Scientist: A tyrosine on one of the target's helices sits between the two helices of our 67-residue minibinder. The target is a CMP/dCMP-type deaminase domain-containing protein from Acanthomorphata, or possibly one domain of it.

Target sequence: MDPFTFKFQFKNVEYSSGRNKTFLCYLVDKGEVDSLMRGYLEDEHTGSHAEEAFFLQILSDYDPALKYTVTWYVSSSPCLTCASKIAEALKVRKNIKLSIFAARLFEWEEPEIQAGLKALHDAGCKLRVMKPLDFSYTWDTFVDNDECDLNLWEDCKDNYEYYQEKLGDILQ

Starting binder: NEEDEMLERMREELFEAQKAVKRIRRMVARRGSGAGNRRIIRHLDRAWDAIIRAYIEVKEIEYDRAQ

The two are predicted to dock like this:
């Protein structure tokens, strides 16, 4: 992933405009030796959201006999439509364990968004907000960083704590 | 809380190990693309994958404790 794209898209500060896409960094462990998959996806302007594209493109050779441990680091938590599609996929594909770590909670004040996150959690998805360490780790793992470290922004920890509290309230 | 602090420190140490493996990988890559260097890279990539898997397992434990 381009370092400018990561710094703009994953920063847990709300911008008034300019972030209308979700970026998704994935780790897929199929339990076999040398089977770890890693990469990233972004929303297609005229197509599927990154969440749906993951199941169609990254798990296109899905094998129900394997045990999948899947980790997502997302710039923004799922909208209602994506949360519903993910929840349905997890109910059908019970051999998938999905953990989602979000930089920001998309429209978390909206009752329908909250309901979608609850449904996703009830379907077995592990939901968390990215800690300061998660940003540094994601930068090191997924970004073409030219050996440069990520400088965390001043309010990174405070924004994490804010979103973590809101997510905790939603998922009670 | 001592357990939670230990788990976070374990993740920090696994992250440092990942960075160390990546540094060594870059040193080998700078030497060239010969067969010996390719073998070393293959081992380092397997080590990197193993560290990622361990990091994920620690995060799973942290998550389960927070529930």

Colleague: That is the target's Tyr137, and the site extends from its helix across neighboring strands and loops. Every structure and binding outcome here is computed rather than measured.

Scientist: Each replacement is in the binder, and the baseline is the best design so far. Is predicted binding tighter or looser after tryptophan 48 to isoleucine, isoleucine 52 to valine and glutamate 60 to aspartate?

Colleague: Tighter, so all three enter the baseline. These second-helix side chains all shrink. Position 48 now only grazes target Arg38, and Val52 keeps target Leu36 while giving up packing against Leu27 and Arg38. Asp60 retains salt bridges to target Lys97 and Lys126 but loses a hydrogen bond to Ser99. The contacts don't explain the gain, and no single replacement can take credit.

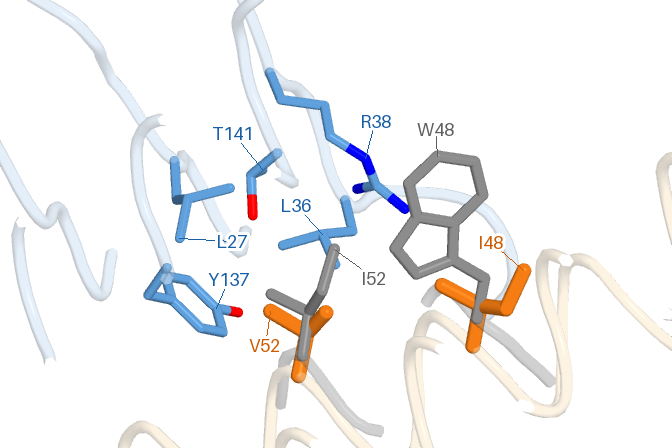
Isoleucine 52 to valine and tryptophan 48 to isoleucine near target Leu27, Leu36 and Arg38, with old side chains gray, new ones orange and target residues blue. In every panel, a dashed line is a polar contact in that particular model; the text follows the consensus of the predictions, so the two can differ.

Scientist: Can phenylalanine 15 to tyrosine be regarded as beneficial for engaging the target?

Colleague: No, it is predicted to be detrimental. On the binder's first helix, Phe15 rests against target Leu133, Ser136, Tyr137 and Asp140. Tyrosine keeps that packing and adds a hydrogen bond to Asp140. Perhaps partly burying the hydroxyl costs more than the bond repays.

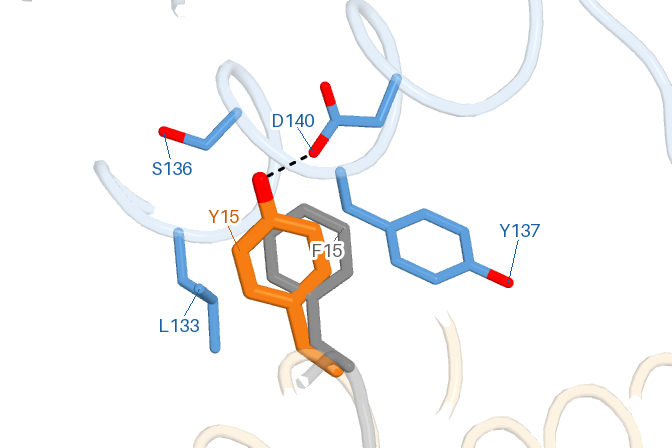
Phenylalanine 15 to tyrosine, beside target Leu133, Ser136, Tyr137 and Asp140.

Scientist: True or false: compared with the baseline, isoleucine 56 to leucine changes predicted binding very little.

Colleague: True. This second-helix isoleucine only brushes Leu27, Thr69 and Thr71 on the target's strands, and leucine is similarly loose against Leu27, Thr71 and Tyr73. Neither isomer fits snugly, and the baseline keeps isoleucine.

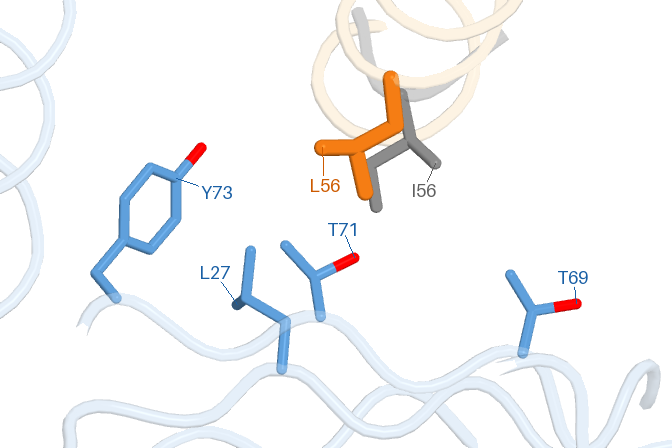
Isoleucine 56 to leucine, near target Leu27, Thr69, Thr71 and Tyr73.

Scientist: Does a design with lysine 19 to threonine, arginine 46 to serine and tyrosine 63 to phenylalanine retain, exceed or fall short of the baseline's binding?

Colleague: It is predicted to fall short. Thr19 largely loses lysine's packing against target Asp140, and Ser46 offers target Asp34 a hydrogen bond in place of a salt bridge. Phe63 still lies against target Lys126 and Arg128, but binder Lys59 loses its hydrogen bond to target Tyr73. Several small losses may add up.

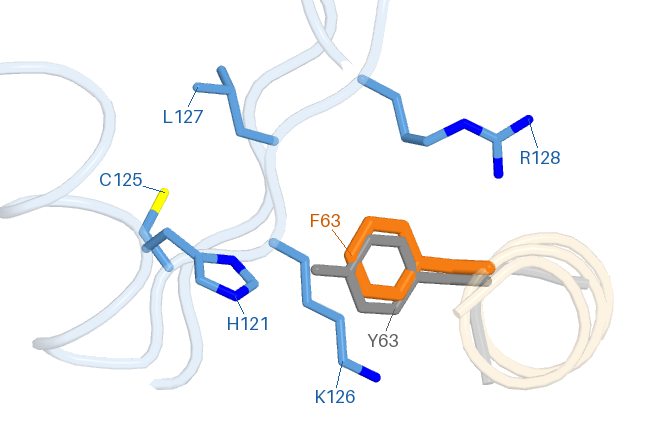
Tyrosine 63 to phenylalanine, beside target Lys126 and Arg128.

Scientist: Tighter or looser after aspartate 49 to tyrosine, glutamate 62 to aspartate and tyrosine 63 to glutamate?

Colleague: Far looser, as modelled. Tyr49 packs and hydrogen-bonds along the target loop around Ser35 and Leu36, but forfeits the salt bridge to target Arg38. Asp62 loses an already faint contact, and Glu63 scarcely reaches target Lys126 and Arg128, where the ring packed. The new loop contacts apparently cannot compensate.

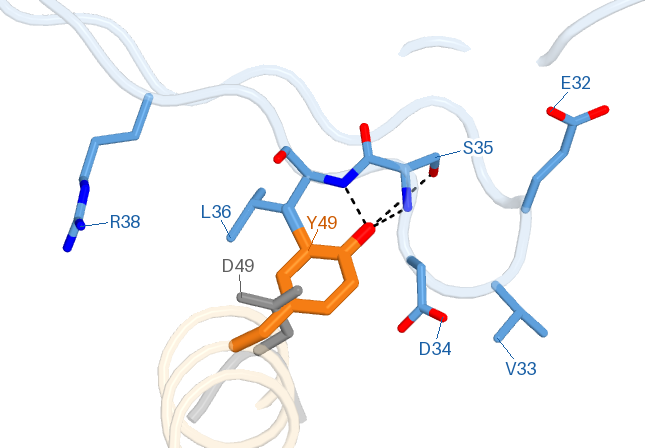
Aspartate 49 to tyrosine, with target Asp34, Ser35, Leu36 and Arg38.

Scientist: Can tyrosine 55 to arginine be considered beneficial?

Colleague: No, it is predicted to be inconsequential, and the baseline stands. From the second helix, arginine packs against target Tyr137 as tyrosine does and adds a hydrogen bond to it. Meanwhile binder Gln18 trades its bond with Tyr137 for one with target Asp140, so gains and losses may cancel.

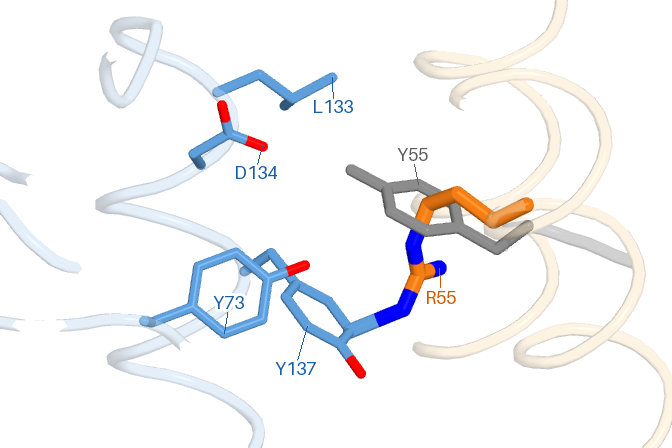
Tyrosine 55 to arginine, near target Tyr73, Leu133, Asp134 and Tyr137.

Scientist: True or false: combining phenylalanine 15 to asparagine, aspartate 49 to tryptophan and valine 52 to phenylalanine changes binding very little.

Colleague: False; predicted binding deteriorates sharply. Asn15 touches target Tyr137 and hydrogen-bonds to Asp140, but no longer covers Leu133 or Ser136. Trp49 lies against target Asp29 and Leu36, without the bridge to Arg38. Phe52 adds packing against target Leu27, seemingly too little to offset those losses.

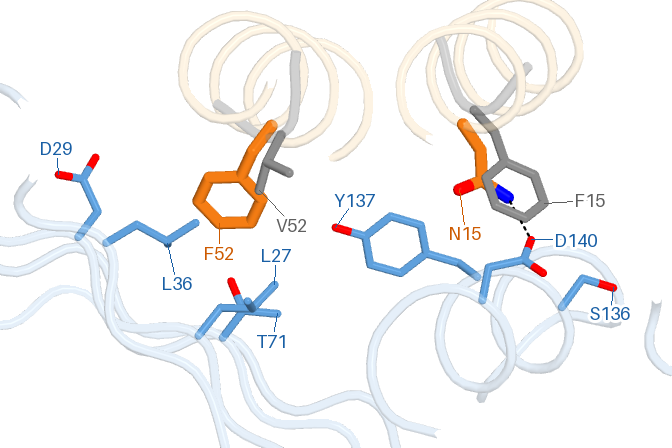
Phenylalanine 15 to asparagine and valine 52 to phenylalanine, with target Leu27, Leu36, Tyr137 and Asp140.

Scientist: Does arginine 46 to glycine retain, exceed or fall short of the baseline's binding?

Colleague: Retains it, by prediction. The salt bridge to target Asp34 disappears and nothing takes its place. That aspartate sits in a loop, where mobility and competition from water may make an ion pair worth little. The baseline keeps arginine.

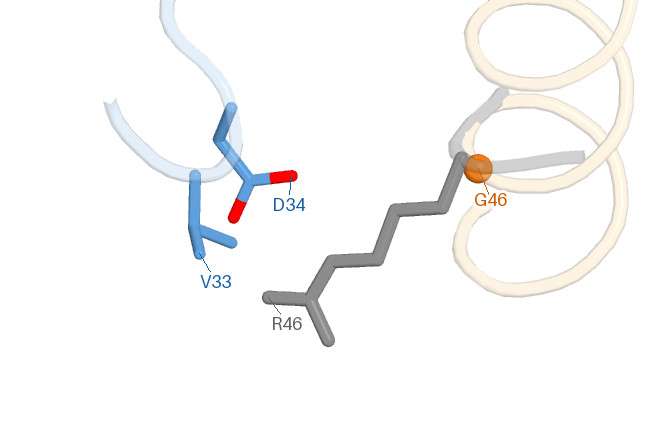
Arginine 46 to glycine, beside target Val33 and Asp34.

Scientist: Tighter or looser after aspartate 49 to phenylalanine, aspartate 60 to glycine and tyrosine 63 to glutamate?

Colleague: Much looser, the prediction says. Phe49 lies along target Asp34, Ser35 and Leu36 but cannot form the salt bridge to Arg38. Gly60 abandons target Lys97 and Lys126, and glycine also tends to destabilize helices. Glu63 finds target Ser99, Phe101 and Arg128 while losing Lys126. Lost charge pairing is a plausible cause, though these effects can't be separated.

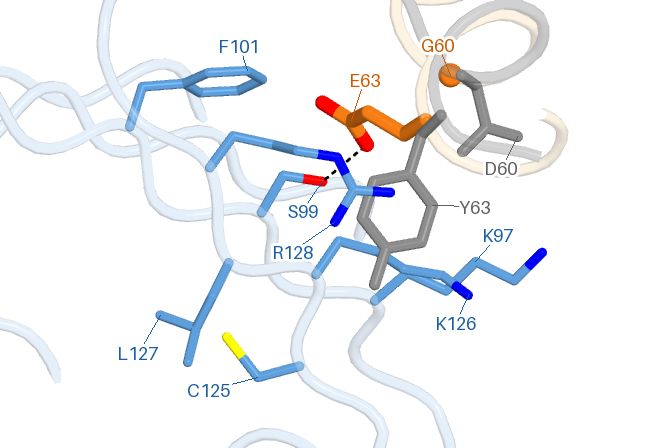
Tyrosine 63 to glutamate and aspartate 60 to glycine, with target Lys97, Phe101, Lys126 and Arg128.

Scientist: Can arginine 46 to asparagine, isoleucine 48 to aspartate and valine 52 to leucine together be regarded as beneficial?

Colleague: No, they are predicted to be strongly detrimental. Asn46 lets go of target Asp34, Asp48 gains a salt bridge to target Arg38, and Leu52 reaches target Tyr137 as well as Leu36. On the other helix, however, binder Arg11, Gln18 and Lys19 lose interactions with target Asp134, Tyr137 and Asp140, respectively. The local gains may disturb how that helix sits.

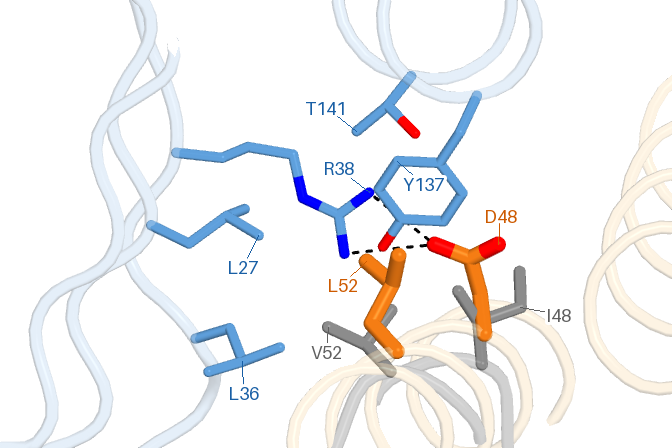
Valine 52 to leucine and isoleucine 48 to aspartate, near target Leu36, Arg38 and Tyr137.

Scientist: True or false: tyrosine 55 to threonine changes binding very little.

Colleague: False; predicted binding improves, and Thr55 joins the baseline. It only skims target Tyr137, where the tyrosine packed, while binder Glu8 gains a salt bridge to target Lys131. Binder Arg11 also comes near target Arg128, a like charge. Since the long arginine at 55 makes little difference, a small side chain may be what lets the helices settle better.

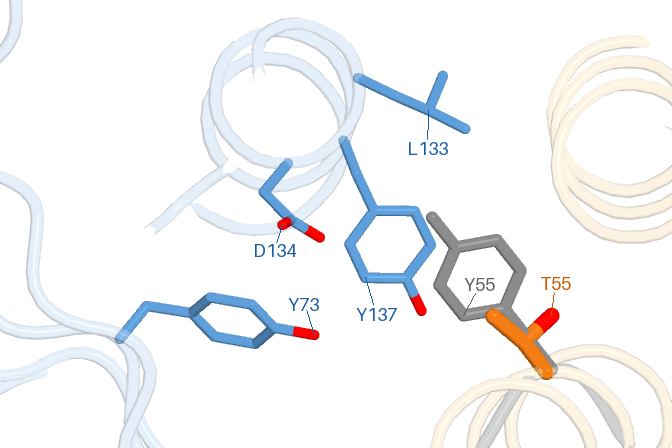
Tyrosine 55 to threonine, near target Tyr73, Leu133, Asp134 and Tyr137.

Scientist: With arginine 30 to tyrosine, arginine 53 to histidine and glutamate 62 to valine, does binding match, exceed or fall short of this baseline?

Colleague: It falls far short in the prediction. Position 30 loses its salt bridge to target Glu147, position 53 its bridge to target Asp29, and position 62 its bridges to target Arg128 and Lys131. Removing complementary charges from both helices at once probably explains the drop.

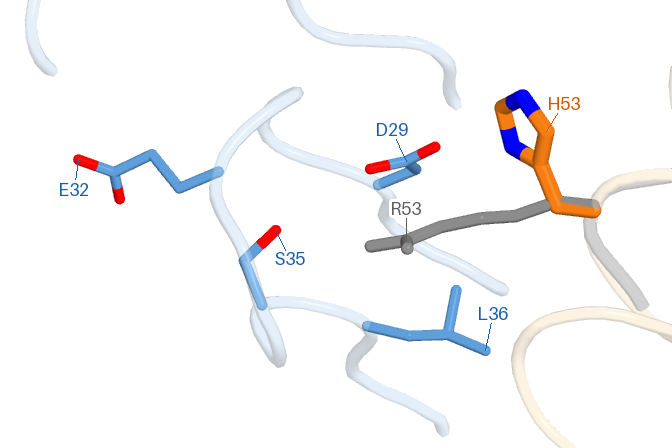
Arginine 53 to histidine, with target Asp29, Glu32, Ser35 and Leu36.

Scientist: Tighter or looser after arginine 53 to histidine alone?

Colleague: Looser, as computed. Arginine pairs with target Asp29 and hydrogen-bonds to the backbone of Glu32. The shorter, mostly neutral histidine still packs against Asp29 and hydrogen-bonds to it, but loses the salt bridge and backbone bond. The drop is smaller than with all three replacements, suggesting that position 30, 62 or both also matter.

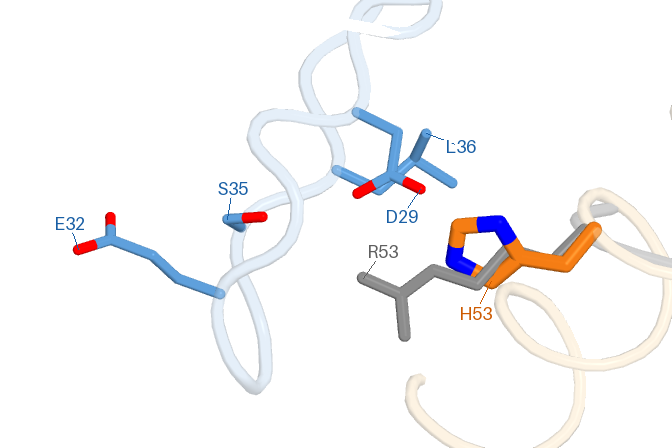
Arginine 53 to histidine, beside target Asp29 and Glu32.

Scientist: Can phenylalanine 15 to arginine, arginine 30 to tyrosine and glutamate 62 to tryptophan be counted as beneficial together?

Colleague: No, the predicted effect is severely detrimental. Arg15 forms a salt bridge with target Asp140, but binder Lys22 loses its own, and the ring's packing against target Leu133 and Tyr137 is gone. Tyr30 releases target Glu147, while Trp62 exchanges salt bridges for glancing contact with target Lys131 and Tyr160. Bulk seems a poor substitute for these charges.

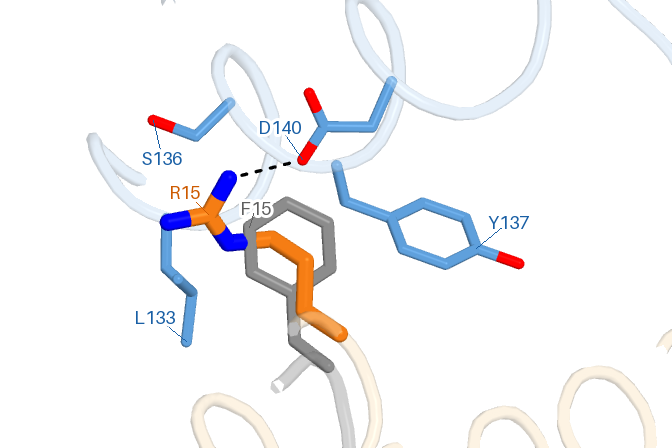
Phenylalanine 15 to arginine, with target Leu133, Ser136, Tyr137 and Asp140.

Scientist: True or false: phenylalanine 15 to threonine changes binding very little.

Colleague: False; modelled binding deteriorates. Threonine leaves target Leu133 and Ser136 and hardly reaches Tyr137 or Asp140. Binder Glu8 and Glu12 now lean on Leu133, but apparently cannot stand in for a broad nonpolar ring.

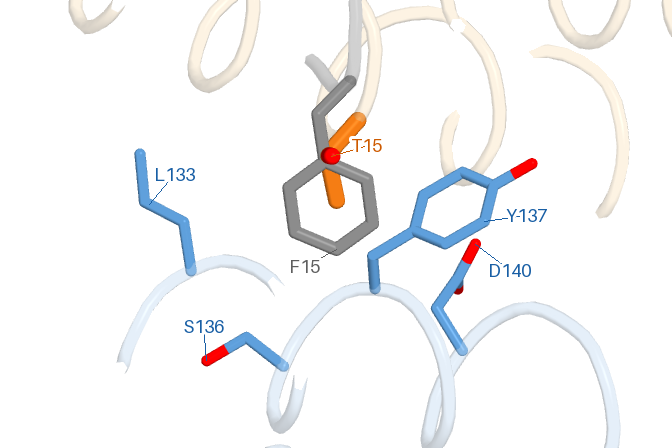
Phenylalanine 15 to threonine, near target Leu133, Ser136, Tyr137 and Asp140.

Scientist: Does arginine 53 to glutamate retain, exceed or fall short of the baseline's binding?

Colleague: It is expected to fall short. The salt bridge to target Asp29 and the bond to the Glu32 backbone vanish, leaving two negative charges close together. Taken with histidine, this suggests the site prefers a long, positive hydrogen-bond donor.

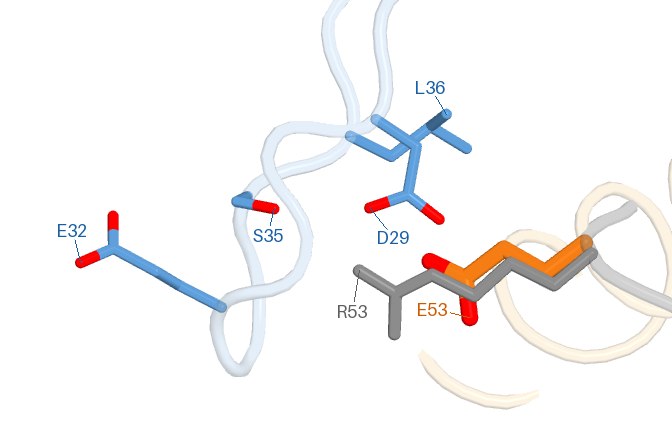
Arginine 53 to glutamate, beside target Asp29, Glu32, Ser35 and Leu36.

Scientist: Tighter or looser after aspartate 64 to tryptophan?

Colleague: Neither, really, in the prediction. Near the end of the second helix, a salt bridge to target Lys126 gives way to packing against the same residue. Lysine offers both a charged tip and a hydrocarbon stem, so the trade may be even. Aspartate stays.

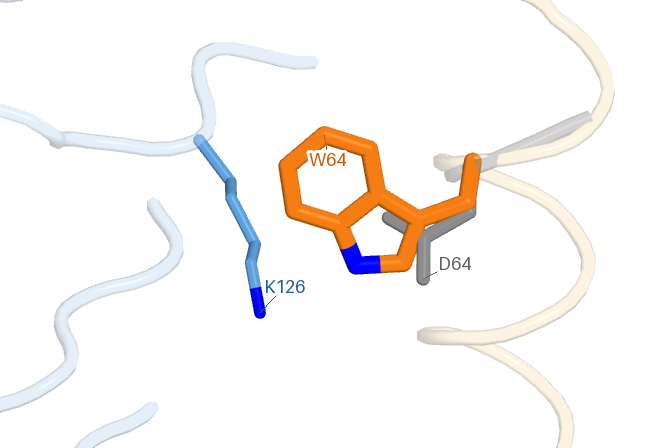
Aspartate 64 to tryptophan, beside target Lys126.

Scientist: Can lysine 22 to serine be regarded as beneficial?

Colleague: No, it is computed to be inconsequential, so lysine stays. Serine loses both the salt bridge to target Asp140 and the hydrogen bond to its backbone. Those interactions may be exposed enough for water to replace them cheaply.

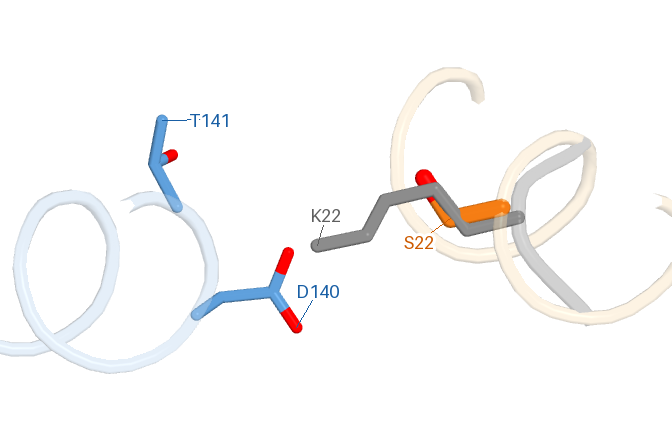
Lysine 22 to serine, near target Asp140 and Thr141.

Scientist: Which design is best overall?

Colleague: The one carrying tryptophan 48 to isoleucine, isoleucine 52 to valine, tyrosine 55 to threonine and glutamate 60 to aspartate. Its predicted binding is far better than the starting binder's, and its interface is modelled with confidence.

Final sequence: NEEDEMLERMREELFEAQKAVKRIRRMVARRGSGAGNRRIIRHLDRAIDAIVRATIEVKDIEYDRAQ

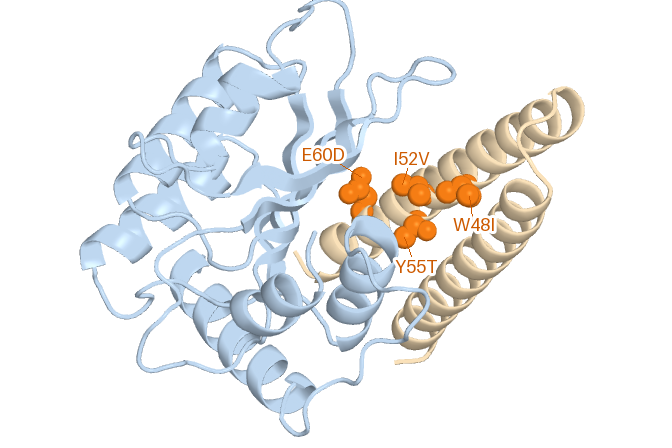
The whole final complex, with the target pale blue, the binder pale orange and side chains that differ from the start as orange spheres.

Scientist: What does this target want from a binder?

Colleague: Most clearly, the predictions favor phenylalanine at binder position 15, against target Leu133 and Tyr137, and arginine at 53, facing target Asp29 and Glu32. They also favor a small residue, threonine, at 55, and the smaller Ile48, Val52 and Asp60 as a set.

Evidence from combined replacements only supports keeping binder Asp49 opposite target Arg38, binder Tyr63 against target Lys126 and Arg128, and the charges of binder Arg30 and Glu62. Positions 22, 46, 56 and 64 each tolerate the one replacement made there alone, so not every salt bridge appears essential.

The predictions argue against polar residues at 15, histidine or an acid at 53 and, less certainly, aromatics at 49 or larger residues at 52. They favor preserving the fit of both helices over adding a local contact at its expense.